User: The target is a DNA-binding protein from Fusobacterium.
Target sequence: MDNKNKRSGRKTGKITVGMNHEEYIFYKLSRLSKVDKKLARAMVRDLGVWTSPKKAAAYLTKYVSTIYEKINSKEIFAKKVGNKYLILTESLVLLLEGIDN
Starting antibody Fv, with heavy (HC) and light (LC) chains each numbered sequentially: VH: EVQLVQSGAEVKKPGASVKVSCKASGYTFTDDAIHWVRQAPGQGLEWMGRILPSRGVTNYAQKFQGRVTMTRDTSISTAYMELSRLRSDDTAVYYCARHYHDYWGQGTLVTVSS VL: QSVLTQPPSVSEAPRQRVTISCSGSSSDLEDYVVHWYQQLPGKAPKLLIYYNYIREAGVSDRFSGSKSGTSASLAISGLQSEDEADYYCAAVDLGRLLYVFGGGTKLTVL

Predicted structure:
């Protein structure tokens, strides 16, 4: 795994190996920087605690298909209710990481 | 539907070991951790540990470190918890529970008496 | 090792609102995630809230969770007799995947 010019301290240890995908998302959310926590709170203020793929895409200036891809790859937290996805707005901050560039 | 079915009640003497099984159905067994939680008569819940079945990785509460072993057999979707060197204060109902404890087994009463 | 403190009991009239607190005995909950469970008499526990505020599927919106850096709370509005149960918080160190339950709170609806 490449971990360059990116966040220092990215570690692959027993702890992360013992997680499923959902636990890993919440682990990353629990470890957000103060700046990213502030961004997450602003997103929740603007979009609500839960949001739709369409609203998320518009807010982030991305295609809706990109949001669906992130749901399917389990990079953000979403629940399916009926035939619609509800995205945990806080988890959208993980897409702003700048990031794995 | 998700089900966790546990093995039956056991009576043990102090110093023995007990191994409780938890058979999972209704979901992909390897996707979610199985937790073990006990409850002594009239008491609250006590977390013992967890296992992620896909890799067999375990995390134990410090109180049980050295006495508890959690394993699984993915071919039969079954998790196991073994507690050794039993004492009378280990008498409790032992539960298995799936990830974030959203589904629970029916509980297994283990009685430790002289 | 870590102890989570909950009030041993709370009571409130039907249709009213009650709050159950959960706090660490020696440190705040800043680095922890909190889950909430309901246990009806003679039954296994049931998950209500995970990750501080996320309601489990099928759980009434009368139940809500919140967390500050020093404590967590479960709120139940529109109390019904069916809400009489024991309620547990659990704190989770996600980095170590270690859980601790609080002592439990008995809710009585008077």
């Amino acid at each position: 795994m490449d971990n360059k010019n990116k966040r220092s301290g990215r570690k692959t240890g027993k702890i992360t190996v013992g997680m499923n995908h959902e636990e890993y998302i919440f682990y990353k959310l629990s470890r957000l920087s103060k700046v990213d926590k502030k961004l997450a709170r602003a997103m929740v203020r603007d979009l609500g605690v839960w949001t739709s793929p369409k609203k998320a895409a518009a807010y982030l200036t991305k295609y809706v298909s990109t949001i669906y891809e992130k749901i399917n790859s389990k990079e953000i937290f979403a629940k399916k209710v009926g035939n619609k996805y509800l995205i945990l707005t806080e988890s959208l901050v993980l897409l702003l990481e700048g990031i794995d560039n | 539907e998700v089900q966790l079915v546990q093995s039956g009640a056991e009576v043990k003497k102090p110093g023995a070991s007990v191994k409780v099984s938890c058979k999972a159905s209704g979901y992909t067994f390897t996707d979610d951790a199985i937790h073990w939680v006990r409850q002594a008569p009239g008491q609250g819940l006590e977390w013992m540990g967890r296992i992620l079945p896909s890799r067999g990785v375990t995390n134990y509460a410090q109180k049980f470190q050295g006495r508890v072993t959690m394993t699984r057999d993915t071919s039969i979707s079954t998790a196991y918890m073994e507690l050794s060197r039993l004492r009378s204060d280990d008498t409790a109902v032992y539960y298995c529970a799936r990830h974030y404890h959203d589904y629970w087994g029916q509980g297994t009463l283990v009685t430790v008496s002289s | 090792q870590s102890v989570l403190t909950q009030p041993p009991s709370v009571s409130e009239a039907p249709r009213q609102r009650v709050t159950i607190s959960c706090s660490g005995s020696s440190s705040d909950l800043e680095d922890y995630v909190v889950h909430w469970y309901q246990q009806l008499p003679g039954k296994a526990p049931k998950l209500l809230i995970y990750y501080n505020y996320i309601r489990e599927a099928g759980v009434s919106d009368r139940f809500s969770g919140s967390k500050s850096g020093t404590s967590a709370s479960l709120a139940i509005s529109g109390l019904q007799s069916e809400d009489e149960a024991d309620y547990y918080c659990a704190a989770v160190d996600l980095g170590r995947l270690l859980y601790v339950f609080g002592g439990g709170t008995k809710l009585t609806v008077l």

Expert: All structures here are predicted, and every outcome comes from scoring their interfaces rather than from measurement.

User: What does HC D31->P/R50->L do to the starting baseline?

Expert: The modelled interface deteriorates sharply, and no reliable pose emerges. In the baseline, the HC D31 backbone hydrogen-bonds to target N20, while HC R50 bonds to the backbone of target G18 and forms a salt bridge with E23. Proline restricts the backbone and leucine has no polar groups, so either could be responsible.

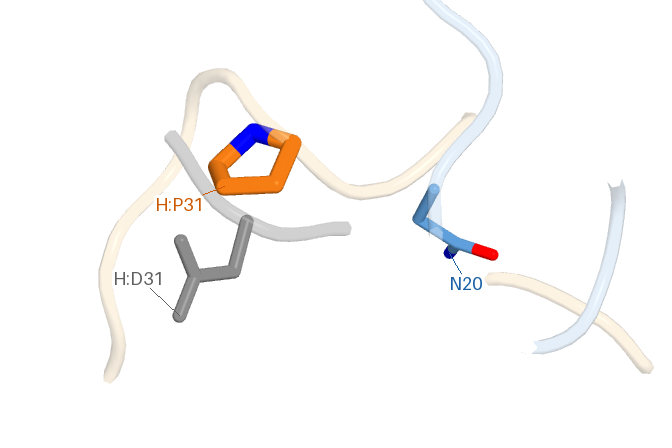
HC D31->P beside target N20, with the old side chain gray, the new one orange and target residues blue. Each close-up shows one of several predicted models, with close polar atoms joined by dashes; the description keeps to bonds found in a majority of the models.

User: And HC R50->H/Y100->F with LC Y51->K?

Expert: This candidate is far inferior by the score and cannot be placed with confidence. Histidine is shorter than HC R50 and mostly neutral, a likely handicap in pairing with target E23. HC Y100, which rests against target E22 and E23, loses its hydroxyl, and LC Y51 gives up the ring lying on target F26.

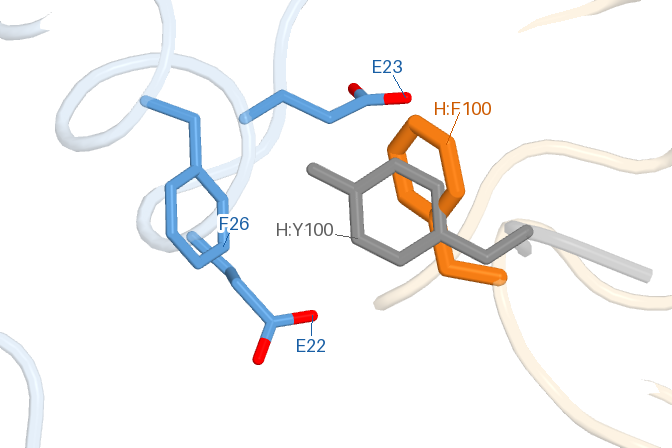
HC Y100->F overlaid on the baseline pose, near target E22, E23 and F26.

User: What about HC L52->H with LC L94->W?

Expert: Here the modelled interface deteriorates badly, leaving the pose uncertain. HC L52 normally sits against target G18, and LC L94 against target F26 and Y27. Tryptophan may be too bulky beside those helix rings, though the more polar histidine could also contribute.

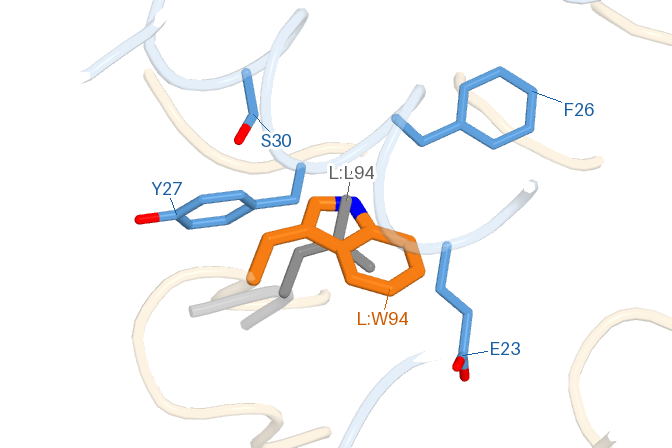
LC L94->W with target E23, F26, Y27 and S30.

User: How does HC T58->E with LC Y53->W/G95->I fare?

Expert: By the score it is much inferior. In CDR-L2, W53 keeps the tyrosine's packing on target V49 and L88 but loses its hydrogen bond to E90. HC 58 makes no lasting contact either way, and LC 95 still only grazes target Y27. The missing bond is a plausible cause, though replacing glycine could also strain CDR-L3.

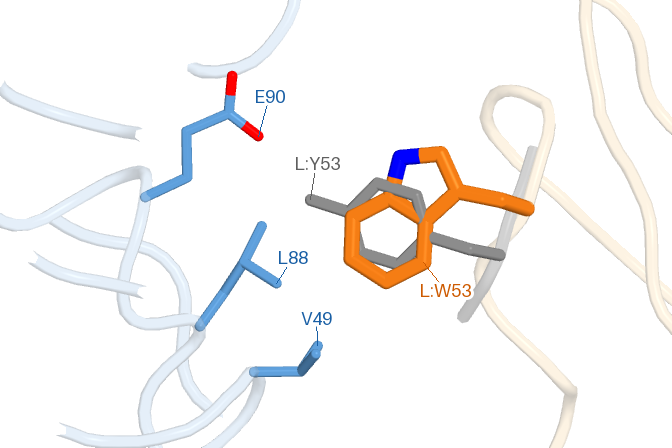
LC Y53->W among target V49, L88 and E90.

User: Suppose the mutations are LC Y51->H/Y53->N/I54->F.

Expert: The modelled interface deteriorates severely, with no dependable pose. These CDR-L2 residues cover a largely hydrophobic target patch: Y51 meets F26, Y53 meets V49 and L88, and I54 lies against F26, W50 and L88. Shrinking both tyrosines while enlarging the isoleucine probably spoils that fit.

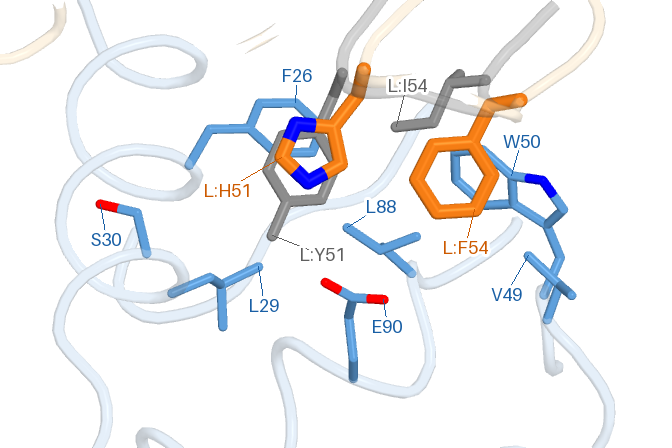
LC I54->F/Y51->H around target F26, W50 and L88.

User: What happens with HC A33->P/L52->Y?

Expert: The modelled interface improves, and this becomes the baseline. In CDR-H2, Y52 extends the leucine's contact with target G18 along the loop to M19 and N20. HC P33 brushes target N20 and E23, where alanine had no steady contact. Broader coverage of the loop may outweigh the loss of HC H99's hydrogen bond to target N20.

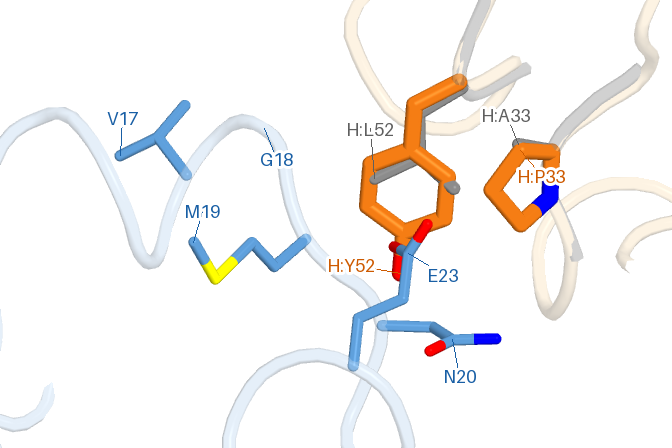
HC L52->Y/A33->P beside target G18, M19, N20 and E23.

User: How about HC R50->G with LC Y51->M/I54->R?

Expert: It is far inferior by the score, and its placement is unresolved. Glycine cannot reproduce HC R50's bonds to target G18 and E23. LC Y51's ring, now against target E22 and F26, is removed too. Arginine at LC 54 would bring charge among target F26, W50, F77 and L88, which is probably costly.

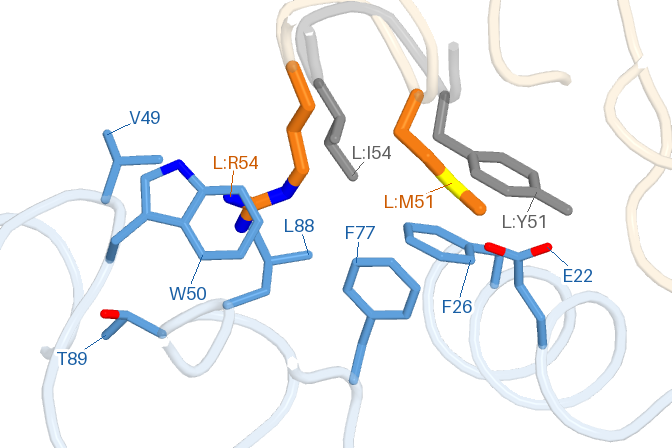
LC I54->R/Y51->M overlaid on the baseline pose, near target E22, F26, W50, F77 and L88.

User: And LC D93->S/L97->F?

Expert: The modelled interface is essentially unchanged, so the baseline stays. In CDR-L3, serine gives up D93's salt bridge with target R31, while F97 adds target G18 to the leucine's contact with M19. These effects may cancel, or both may be small.

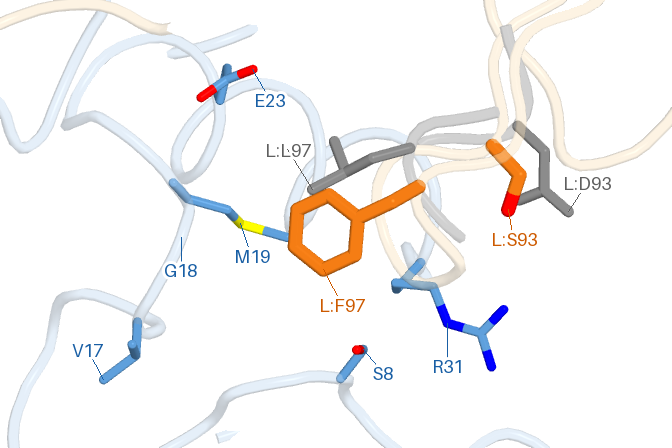
LC L97->F/D93->S with target G18, M19 and R31.

User: What comes of LC V33->Y/I54->L?

Expert: This candidate is superior by the score and becomes the baseline. The CDR-L1 valine made no steady contact, whereas Y33 reaches the target helix, packing on F26 and S30 and hydrogen-bonding to the F26 backbone. LC L54 keeps target F26, W50 and L88 but leaves F77.

Elsewhere, HC H99 regains its bond to target N20 and packs on E22, LC Y51 bonds to target E22, and LC Y53 loses target L88. The new tyrosine is an appealing explanation, but it is not tested alone.

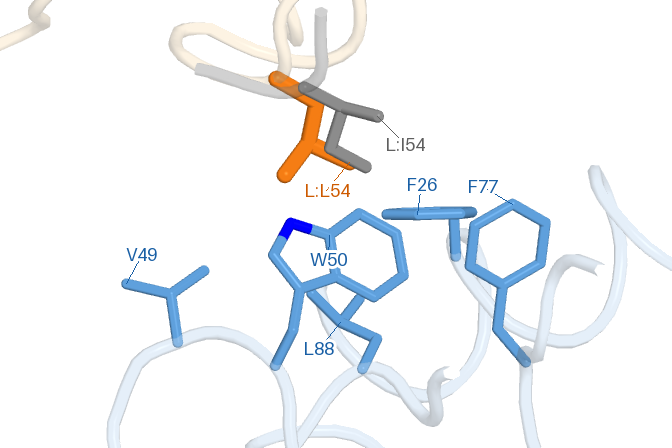
LC I54->L among target F26, V49, W50, F77 and L88.

User: What about HC D32->Y with LC Y51->P/L97->V?

Expert: A steep deterioration of the modelled interface follows, with no trustworthy pose. The mutations remove HC D32, which bonds to target N20, and LC Y51, which engages target E22 and F26. They also shorten LC L97, which lies on target I15, G18 and M19. Proline may distort CDR-L2 as well.

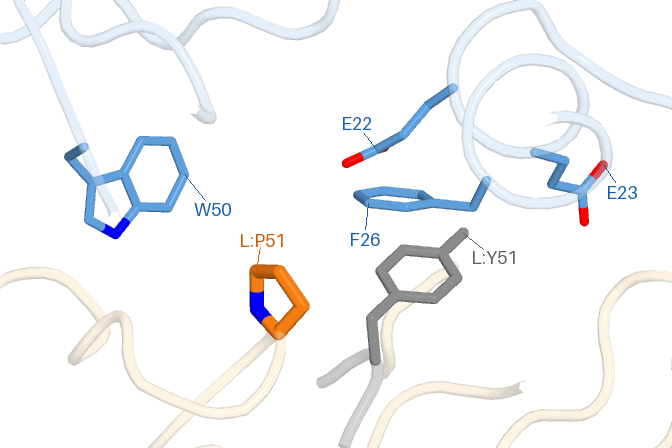
LC Y51->P near target E22, E23, F26 and W50.

User: And HC R50->Y with LC Y51->K/L54->Y?

Expert: By the score this is far inferior, and the prediction finds no convincing arrangement. Tyrosine lacks HC R50's charge for target E23. Lysine at LC 51 might pair with target E22 but offers no ring for F26, and tyrosine at LC 54 may crowd the site that leucine fills beside target W50 and L88.

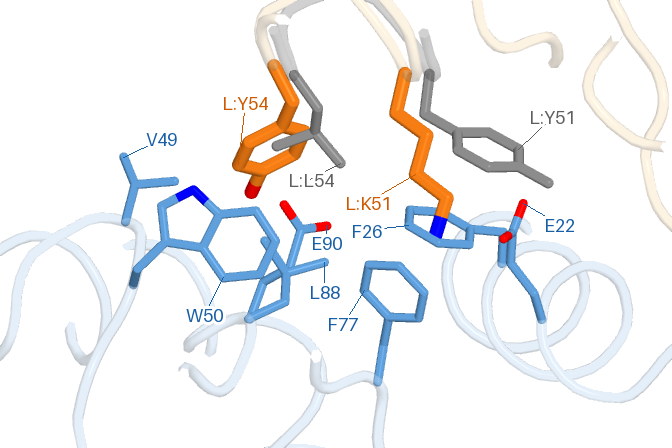
LC Y51->K/L54->Y overlaid on the baseline pose, near target E22, F26, W50 and L88.

User: What does HC P33->V with LC Y53->T/L94->R do?

Expert: The modelled interface deteriorates greatly, and the pose shifts. HC V33 still touches target N20, but LC T53 merely skims target W50, losing the tyrosine's contacts with V49 and E90. LC R94 keeps target F26 and forms a salt bridge with E90, abandoning E23 and Y27.

LC Y33 moves toward target L88 and E90, losing S30 and its bond to the F26 backbone, and LC L54 leaves target F26. The new salt bridge apparently cannot make up for the weakened grip on the helix.

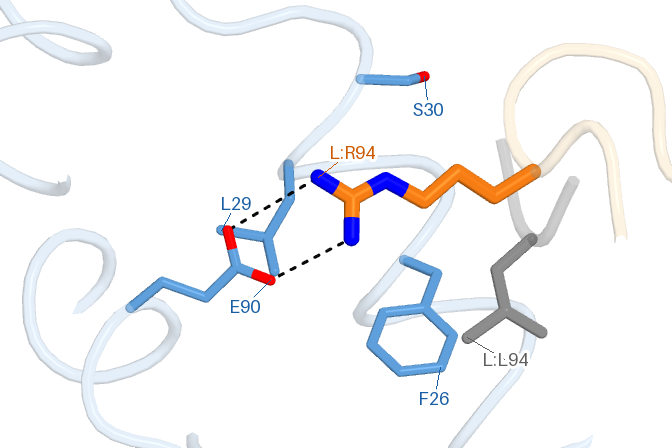
LC L94->R with the old binder overlaid on the new pose, near target F26, L29, S30 and E90.

User: How does HC R55->N with LC G95->A compare?

Expert: It is about level by the score, and the baseline stands. Both positions are peripheral, which may explain the tolerance: HC 55 loses a glancing contact with target V17, and LC 95 loses one with target I15 while still grazing Y27. HC H99 trades its bond to target N20 for one to E23, and HC Y100 bonds to target E22.

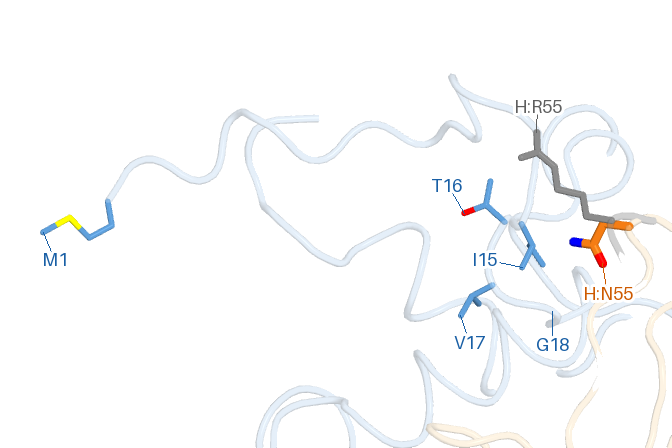
HC R55->N near target I15, T16, V17 and G18.

User: And HC H99->L with LC L54->I?

Expert: The modelled interface holds roughly steady, so neither mutation is kept. In CDR-H3, leucine loses the histidine's bonds to target N20 and E22 and its packing on E22 and E23. HC Y100 may compensate by engaging target E23. LC I54 touches the same target residues as leucine, suggesting either fits, while LC Y51 loses its bond to target E22 and LC Y53 regains target L88.

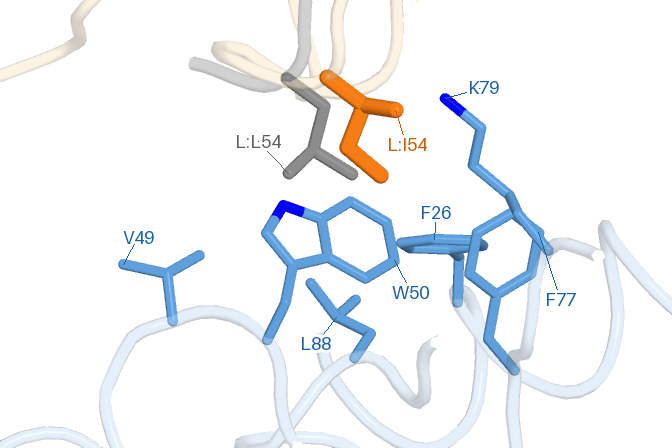
LC L54->I among target F26, W50 and L88.

User: What about HC Y52->L/H101->L?

Expert: There is little change by the score, and the baseline remains. HC L52 retreats to target G18 alone, and HC 101 has no steady contact before or after. HC D31 regains its backbone bond to target N20, while LC Y51 stops packing on target E22 and LC Y99 loses a bond to target E23. The wider reach of HC Y52 therefore seems dispensable in this combination.

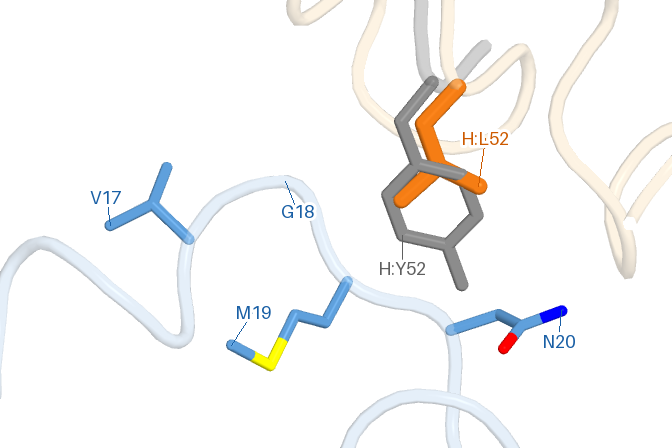
HC Y52->L beside target V17, G18, M19 and N20.

User: What happens with HC H99->N/Y100->K and LC Y99->L?

Expert: The modelled interface improves, giving a new baseline. HC N99 keeps the histidine's bond to target N20 but releases E22 and E23. HC K100 packs on target E22 and forms a salt bridge with it, where the baseline tyrosine had no steady contact. LC L99 drops its predecessor's bond to target E23. A positive charge plausibly suits this acidic stretch of helix, although the three mutations share the credit.

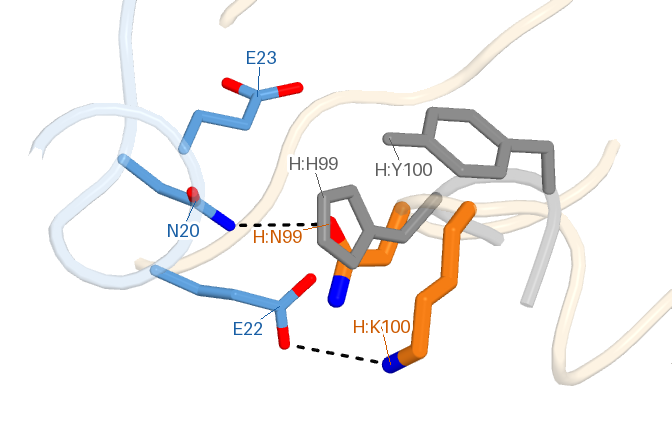
HC H99->N/Y100->K with target N20, E22 and E23.

User: Which design is best overall?

Expert: That last candidate, carrying HC A33->P/L52->Y/H99->N/Y100->K and LC V33->Y/I54->L/Y99->L. It is far superior to the start by the score, and its interface is predicted with confidence.
Final sequences: VH: EVQLVQSGAEVKKPGASVKVSCKASGYTFTDDPIHWVRQAPGQGLEWMGRIYPSRGVTNYAQKFQGRVTMTRDTSISTAYMELSRLRSDDTAVYYCARNKHDYWGQGTLVTVSS VL: QSVLTQPPSVSEAPRQRVTISCSGSSSDLEDYYVHWYQQLPGKAPKLLIYYNYLREAGVSDRFSGSKSGTSASLAISGLQSEDEADYYCAAVDLGRLLLVFGGGTKLTVL

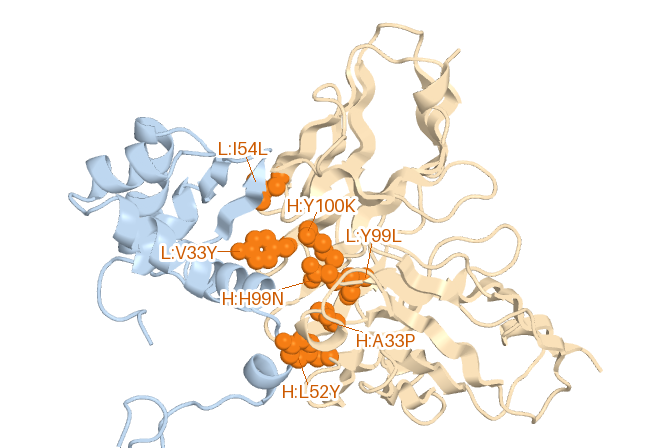
The final complex, with the target pale blue, the binder pale orange and side chains that differ from the start as orange spheres.

User: What does this target want from a binder?

Expert: The predictions favor positive charge facing the target's acidic helix residues, with HC R50 at E23 and HC K100 at E22. Along the neighboring target loop, they favor hydrogen-bonding side chains for N20, from HC D32 and N99. Close packing on target V17 to N20 comes from HC P33, Y52 and V57 and LC L97.

On the target's hydrophobic face, they favor tyrosines that both pack and hydrogen-bond: LC Y33 at F26 and S30, LC Y51 at F26 and E22, and LC Y53 at V49 and E90. LC Y50 covers target F77. Medium-sized aliphatic residues fill the gaps, with leucine or isoleucine at LC 54 against target F26, W50 and L88, and leucine at LC 94 against target F26 and Y27.

The predictions argue against replacing HC R50, LC Y51 or LC Y53, and against aromatic or positively charged residues at LC 54 and 94. Every such candidate fares much worse, though each carries other mutations, so these warnings remain inferences.